Substitutions in a minibinder designed against the bacterial AbiEi antitoxin

The target was AbiEi, a transcriptional regulator and the antitoxin of a bacterial type IV toxin-antitoxin system: MEFRQLLDIVGEEPLFETGLLLSGDVDPGNMRRQLSRWTAAGKLYQLRRGLYTPAPPYQKVSPHPFLIANRLVRASYVSLQAALAHYGLIPEHVPAVTSVTTARPSRRETPLGRYEFRHIKAALLYGYCLLDLGRDQQAFVAAPEKALLDLVYLQPGGDAPAYLRGLRLQNLDRLDVDELRRMAKRAGGPKLQRAAANIAALAAQEAEEYEILSDCPS

The starting design was a 92-residue minibinder: MNIKGFYKYLDNISKEIKENKDDPEKLMEIYFALSRFNSRRLRKRFKAAISKSEKDEDGKKILEEFEKVIEQIDKLNKQLEFLLKEHQKKND

A model of the two together, with the target as the first chain:
């Protein structure tokens, strides 16, 4: 197979896996050697074993970093700081795309950025949704409420009011406090339920401060 | 992948969903695997392939078969979304 034929098969896909190419009468060993040669020549970016995207200038559609994260590690969703920053709930820009998974924790350096995967237990594998990223791309991302709970879960002392204030949470009117509490109760431990109560208190405080600043005294 | 390959793949996906309906980790993995096939991008690719052949009768028949494949993908996506959503409601 010539590289031009690969580009025609890939079309406008932001990413492709080796399995897409092996659906015909193709020798798997030969195909893997060709992919390796094209990667070494700088024509492809390899993001992990079996996952590729064309490198510039051949790339037609840039893969969104959250889509890349979902495809790097199965049964994962973007959460923690990357999800919180996406929703505007923290002021920081995060240097890596952060995800959670039931698989082993890992860090991955790729030509298209850094990706971190933290372990959560299977009982916490909920509270994510399929987020529209534009350009016909979608990814599993924690809801705002679950991104906070995942962060608290993974942080020793994460339910403490001092820790939560130190996050400098913003735009807390975007949280569904009832949903936050339901998710925390489902997790089954007092830590996340204390965190949900403390976060709800911060949201109420922010709402009162907004009312004071925006209302003129009559 | 050709039409016959898509039907075989989707049949296997349908079986895996049925066998794993009570396993949210497995259902999430199946959903990620199936989500690689975006219906809008697939429809666009199928139409482009048929236009290159420029055959009226054969082209219409092939397009009808591809539309059936896309319909099955959408059906399986909806089934997975429903099952995953139901598992997220458990323990309320």

The site comprised a largely nonpolar patch, including target A75, L125, Y128, L130 and F140, together with acidic residues (E12, E13, E17, D136) and arginines (R71, R74, R182, R186). Binder helix 2 lay on the patch, helix 3 faced the acidic residues, and the end of helix 4 approached target Y126, Y128 and R186. All structures and effects on binding were computed rather than measured. In each round, a script made a substitution in the best design so far, termed the incumbent, and the variant was compared with it.

Round 1 tested M28Y in helix 2, where the methionine rested against target A75, S76, Y77, L125 and Y128. Predicted affinity fell sharply. The variant could not be placed reliably on the target, so its contacts were uncertain. A rigid, bulky ring may have been unable to fit a space that the flexible methionine filled.

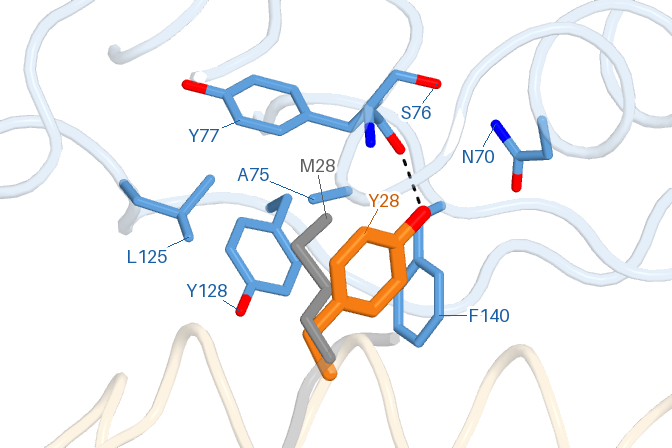
M28Y is shown with the old side chain in gray, the new one in orange and target residues, including A75, Y77, L125, Y128 and F140, in blue. Only one of the repeated predictions is pictured each time, with dashes for its possible hydrogen bonds; the discussion ignores those that don't recur across predictions.

In round 2, M28N replaced the same methionine on the nonpolar patch with a shorter, polar residue. This variant came out far behind in the prediction, again without a dependable binding geometry. Asparagine probably filled too little of the space, and burying an amide is costly unless it finds hydrogen-bond partners.

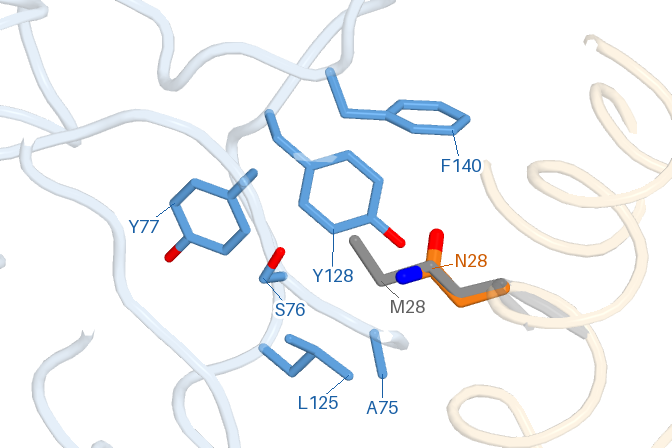
M28N is overlaid on the earlier design's pose, among target A75, S76, Y77, L125, Y128 and F140.

Round 3 introduced K90R in the binder's C-terminal loop, where the lysine only grazed target R186. Predicted affinity was essentially unchanged. The arginine found no lasting partner, consistent with an exchange of like charges at the margin of the site. Some contacts elsewhere, including the salt bridge from binder K44 to target E12, disappeared without evident cost.

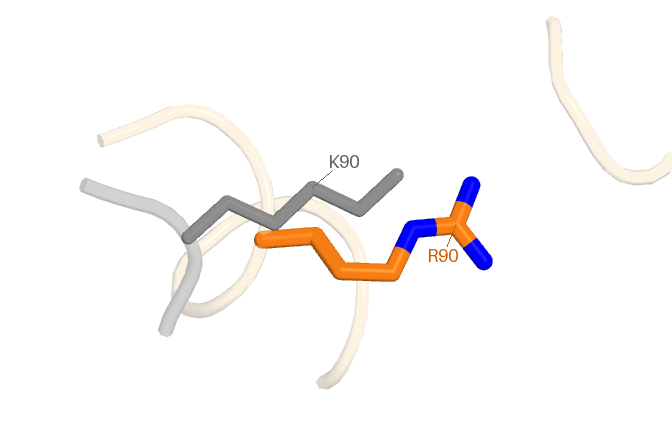
K90R is shown with no target residue near enough to be drawn.

Round 4 shortened an acidic side chain in helix 2 through E25D; the glutamate had lain against target T102 and L125. The change was expected to hurt binding. Aspartate touched target A75 and hydrogen-bonded to T102 but no longer reached L125, and binder R45 lost its salt bridge to target E13. The new hydrogen bond apparently did not make up for the shorter reach.

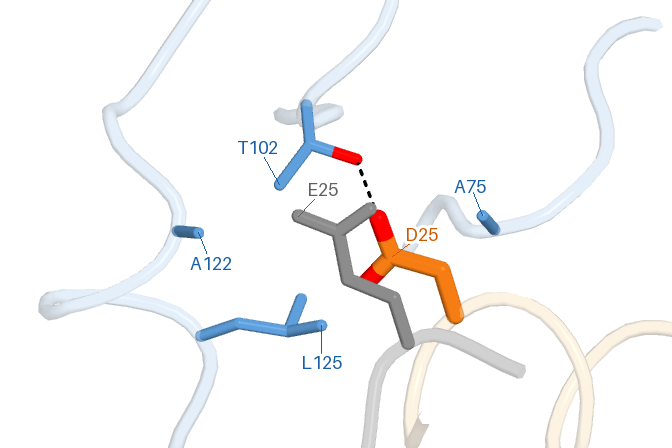
E25D is shown beside target A75, T102, A122 and L125.

In round 5, N38D altered a binder loop residue in marginal contact with target D136. Predicted affinity fell. The aspartate remained at the edge of that residue, and the bridge from binder R45 to target E13 was again absent. Repulsion between neighboring carboxylates was a plausible cause.

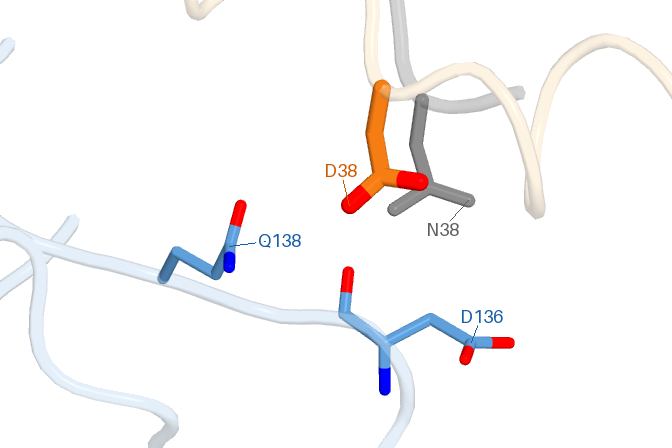
N38D is shown near target D136 and Q138.

Round 6 examined R41F in helix 3, where the arginine formed a salt bridge with target E13 and a hydrogen bond to the backbone of target D136. The variant came out about level in the prediction and was not kept. The binder shifted, bringing the phenylalanine onto target L20, binder E29 onto target R74 and binder L84 onto target F140. This packing may have offset the lost polar interactions and the reduced contacts of binder M28 and F32.

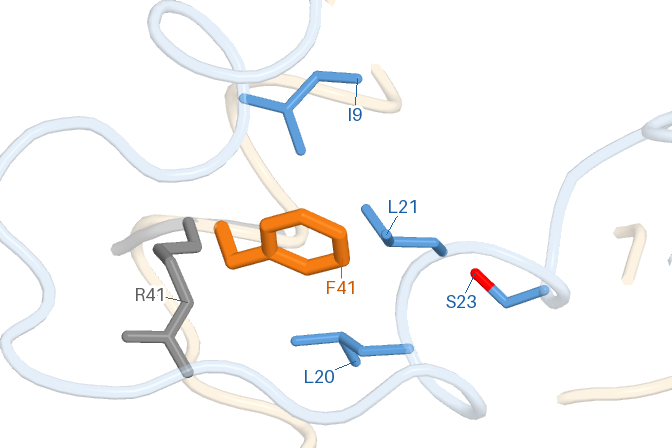
R41F is shown with target I9, L20, L21 and S23, the old binder overlaid on the new pose.

Round 7 made H87N near the end of helix 4, where the histidine's backbone hydrogen-bonded to target R186. Predicted affinity rose, and H87N became the incumbent. The asparagine itself only brushed target R186, but binder E81 now met target L130, binder L84 met target F140, and binder Q88 hydrogen-bonded to the backbone of target G127. Although helix 2 gave up some contacts, the smaller residue may have let helix 4 settle more favorably.

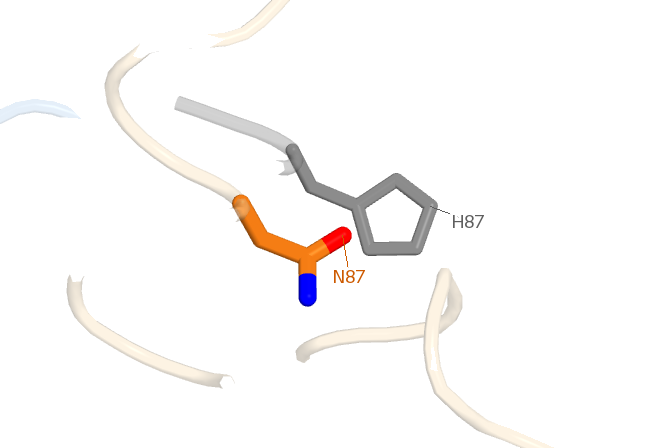
H87N is shown without target residues, none being close enough to draw.

Round 8 applied R41L to this incumbent, in which the arginine made only glancing contact with target E13. Predicted affinity held steady, and the arginine was retained. Leucine lay against target V10, E13 and L20, suggesting that nonpolar contact roughly compensated for the missing charge.

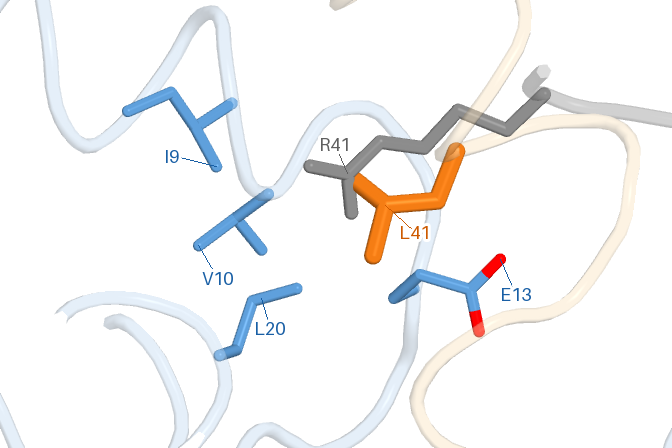
R41L is shown with target I9, V10, E13 and L20.

In round 9, E29V replaced a helix 2 glutamate that just reached target R74. The substitution was expected neither to help nor to hurt and was set aside. Valine packed against that arginine, perhaps trading a weak electrostatic attraction for a similarly modest nonpolar contact.

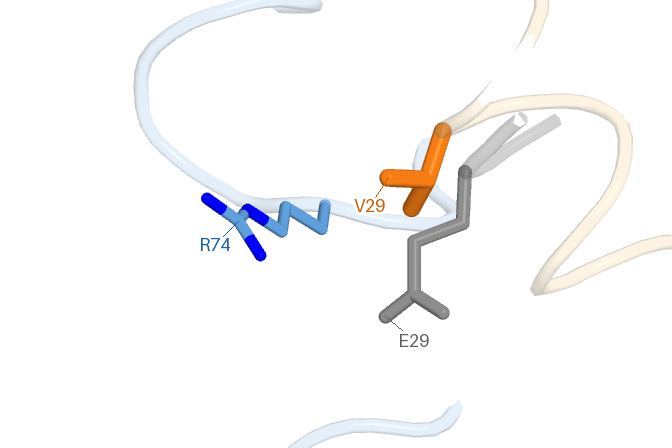
E29V is shown next to target R74.

Round 10 tested M28S, with the incumbent's methionine contacting target A75, Y128 and F140. Predicted affinity fell steeply, and no trustworthy pose was obtained. Serine presumably left much of the patch uncovered. Together with the tyrosine and asparagine results, this suggested that the position needed nonpolar character as well as a close match in shape.

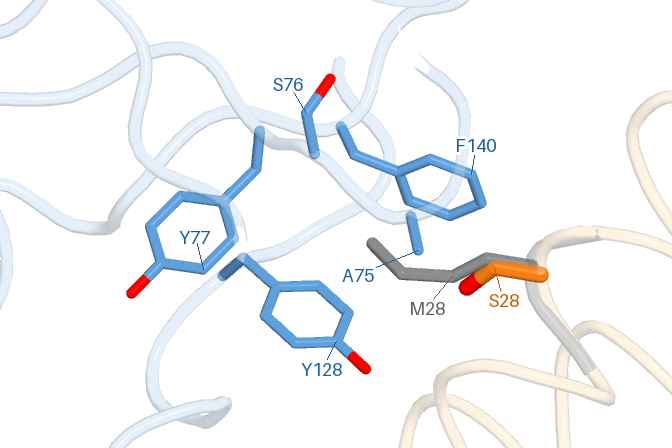
M28S is overlaid on the earlier design's pose, among target A75, S76, Y77, Y128 and F140.

Round 11 shortened an amide side chain in helix 4 through Q88N. The glutamine had touched target Y126 and Y128 and hydrogen-bonded to the backbone of target G127 and Y128, while its own backbone engaged target R186. The variant came out ahead in the prediction, making H87N+Q88N the incumbent. Asparagine preserved the bonds to the target backbone, rested on target G127 and engaged target R182 through its own backbone. Making the same bonds with a shorter side chain may have drawn the binder closer, consistent with added contacts from binder M28 to target S76 and L125.

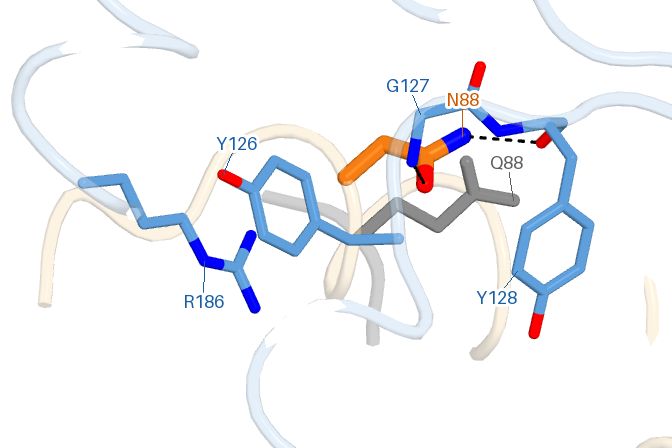
Q88N is shown alongside target Y126, G127, Y128 and R186.

In round 12, E29Y replaced a glutamate that now had no persistent target contact. Predicted affinity stayed about the same, and the incumbent stood. Tyrosine lay against target R74 and A75, but this contact may have been too peripheral to add much.

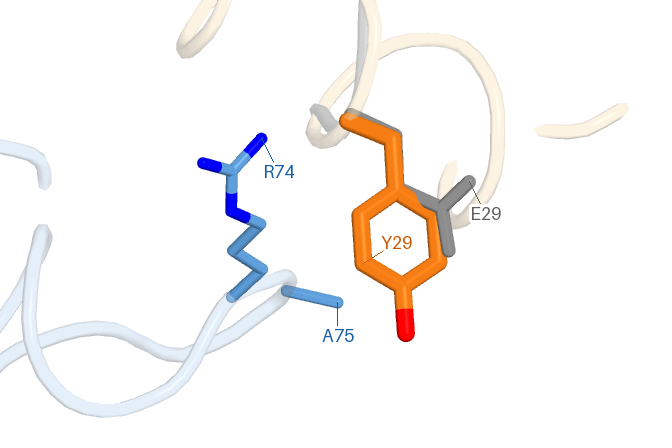
E29Y is shown with target R74 and A75.

Round 13 introduced R41Y. In this incumbent, the arginine ran along target E12, E13 and P14, paired with the charge of E13 and hydrogen-bonded to the backbone of target D136. The variant came out behind in the prediction. Tyrosine contacted target I9, V10, E13 and L20, while binder R45 and N87 lost hydrogen bonds to the target backbone. Because phenylalanine and leucine had been tolerated, neither ring size nor loss of charge alone explained the result. The hydroxyl may have been poorly accommodated, or the arginine may have mattered more in this background.

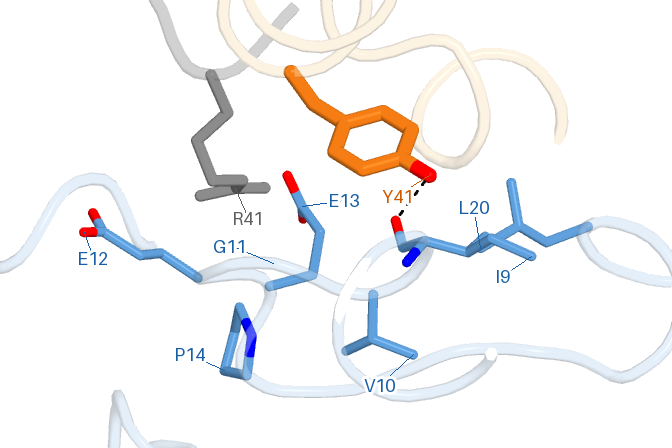
R41Y is shown with target I9 through P14 and L20.

Round 14 removed a helix 4 side chain through L84G; the leucine had rested on target Y128. The prediction showed no appreciable change, and the leucine was kept. Glycine made no stable contact, but binder E25 and E29 both formed salt bridges with target R74. Either the leucine contributed little or these bridges masked its loss.

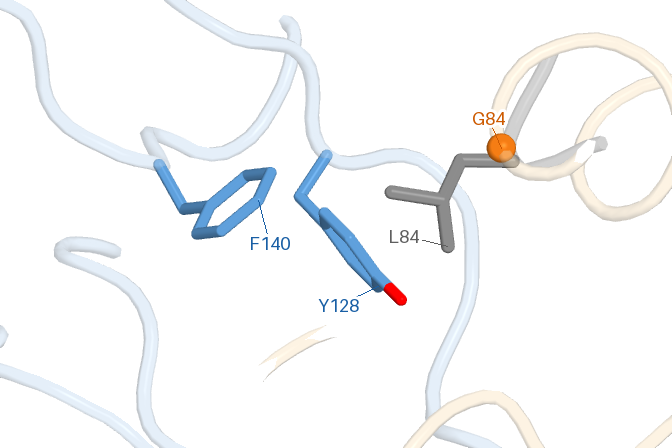
L84G is shown near target Y128 and F140.

In round 15, K44F replaced the helix 3 lysine that formed a salt bridge with target E12. Predicted affinity fell. Phenylalanine scarcely reached target D8, and binder R40 no longer packed against target D136. An aromatic ring with little to lie on was probably a poor exchange for a positive charge facing an acidic surface.

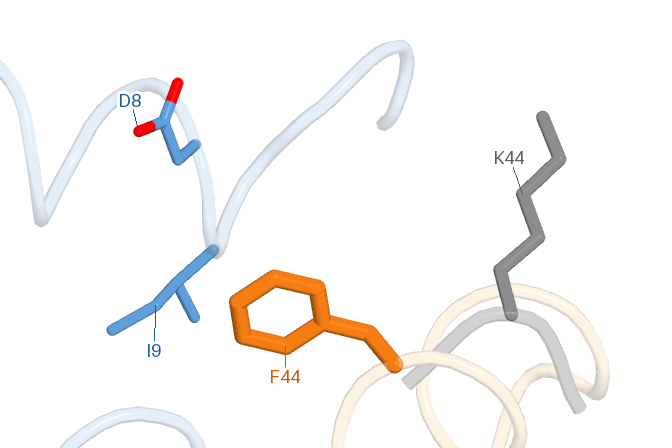
K44F is shown with target D8 and I9, the old binder overlaid on the new pose.

Round 16 tested K89V at the end of helix 4, where the lysine's backbone hydrogen-bonded to target R182. The substitution was expected to hurt binding. Valine only skimmed target R182 and R186, and binder N87 lost a hydrogen bond to the latter. Since the original contact used the backbone, the effect was probably indirect, with the beta-branched valine disturbing the end of the helix.

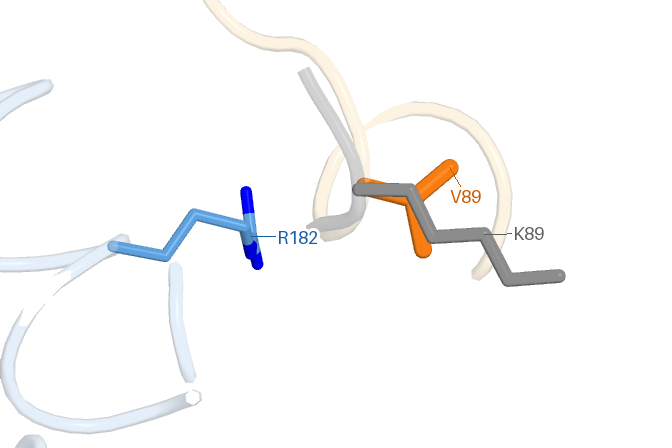
K89V is shown beside target R182.

Round 17 enlarged an aromatic residue in helix 2 through F32W; the phenylalanine had contacted target N70, R74 and F140. Predicted affinity rose, and H87N+Q88N+F32W became the incumbent. Tryptophan stayed on target N70 and F140 and extended to L67 and R71, while binder E25 and E29 gained salt bridges to target R74. The larger ring probably filled the space between the target's helix and strand more completely.

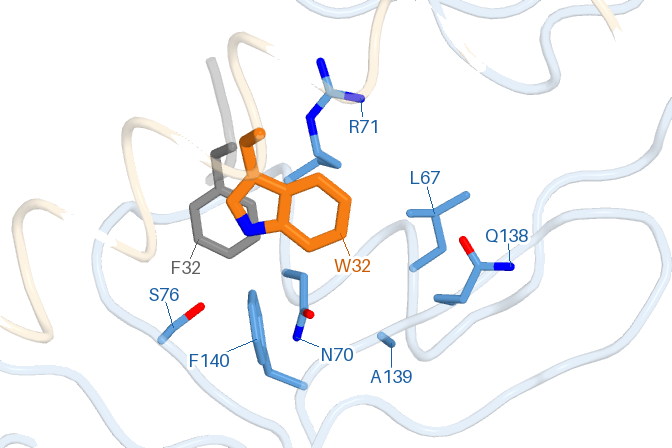
F32W is shown among target L67, N70, R71, S76, Q138, A139 and F140.

Round 18 made E29Y in this new background, where the glutamate formed a salt bridge with target R74. The variant came out even in the prediction and was not adopted. Tyrosine again lay on target R74 and A75, and binder E25 also lost its bridge to that arginine. Packing and charge pairing appeared roughly interchangeable here.

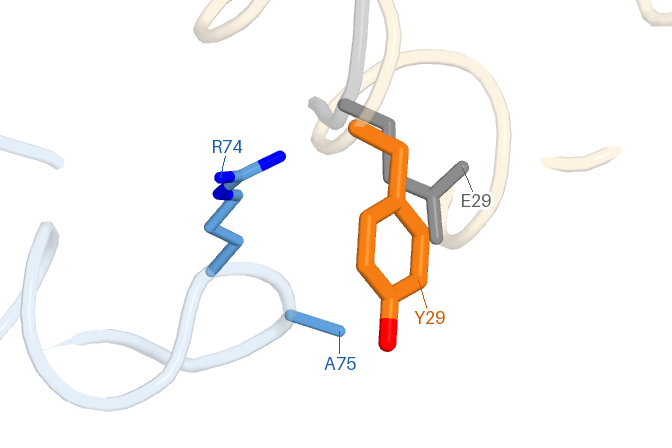
E29Y is shown against target R74 and A75.

The best design overall was F32W+H87N+Q88N, which had a confidently modelled interface and came out far ahead of the starting design in the prediction: MNIKGFYKYLDNISKEIKENKDDPEKLMEIYWALSRFNSRRLRKRFKAAISKSEKDEDGKKILEEFEKVIEQIDKLNKQLEFLLKENNKKND

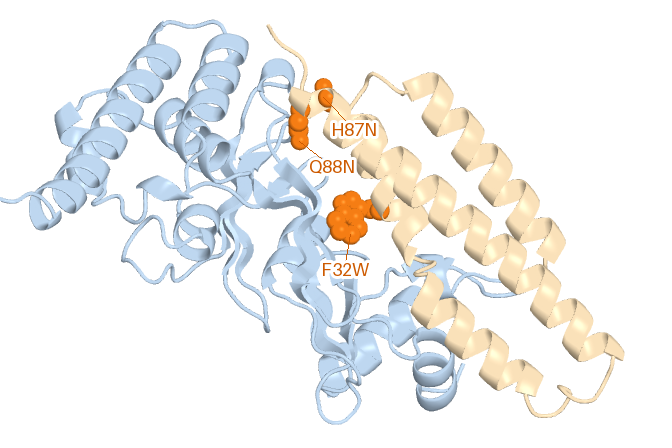
The final complex is shown with the target in pale blue, the binder in pale orange and the side chains that differ from the start as orange spheres.

Taken together, the predictions favored a binder anchored by nonpolar side chains on helix 2. Binder position 28 was the most sensitive tested, preferring flexible methionine against target A75, S76, L125, Y128 and F140. At position 32, the broad ring of tryptophan was preferred against target L67, N70, R71 and F140; neighboring binder Y31 covered target L130 and F140 but was never varied. On helix 4, asparagine was favored at positions 87 and 88, where the final model showed hydrogen bonds to the backbone of target L125, G127 and Y128 and to target R182 and R186.

Around this core, the predictions favored the reach of glutamate at binder position 25 and a positively charged helix 3, with binder R40, R41 and K44 paired to target D136, E13 and E12, although R40 was not tested. Binder positions 29, 84 and 90 tolerated the substitutions tried, and nothing tried at position 41 improved on arginine. The changes to avoid, by these predictions, were tyrosine or small polar residues at binder position 28, a shorter acid at 25, a negative charge at 38, tyrosine at 41, phenylalanine in place of the charge at 44, and valine at 89.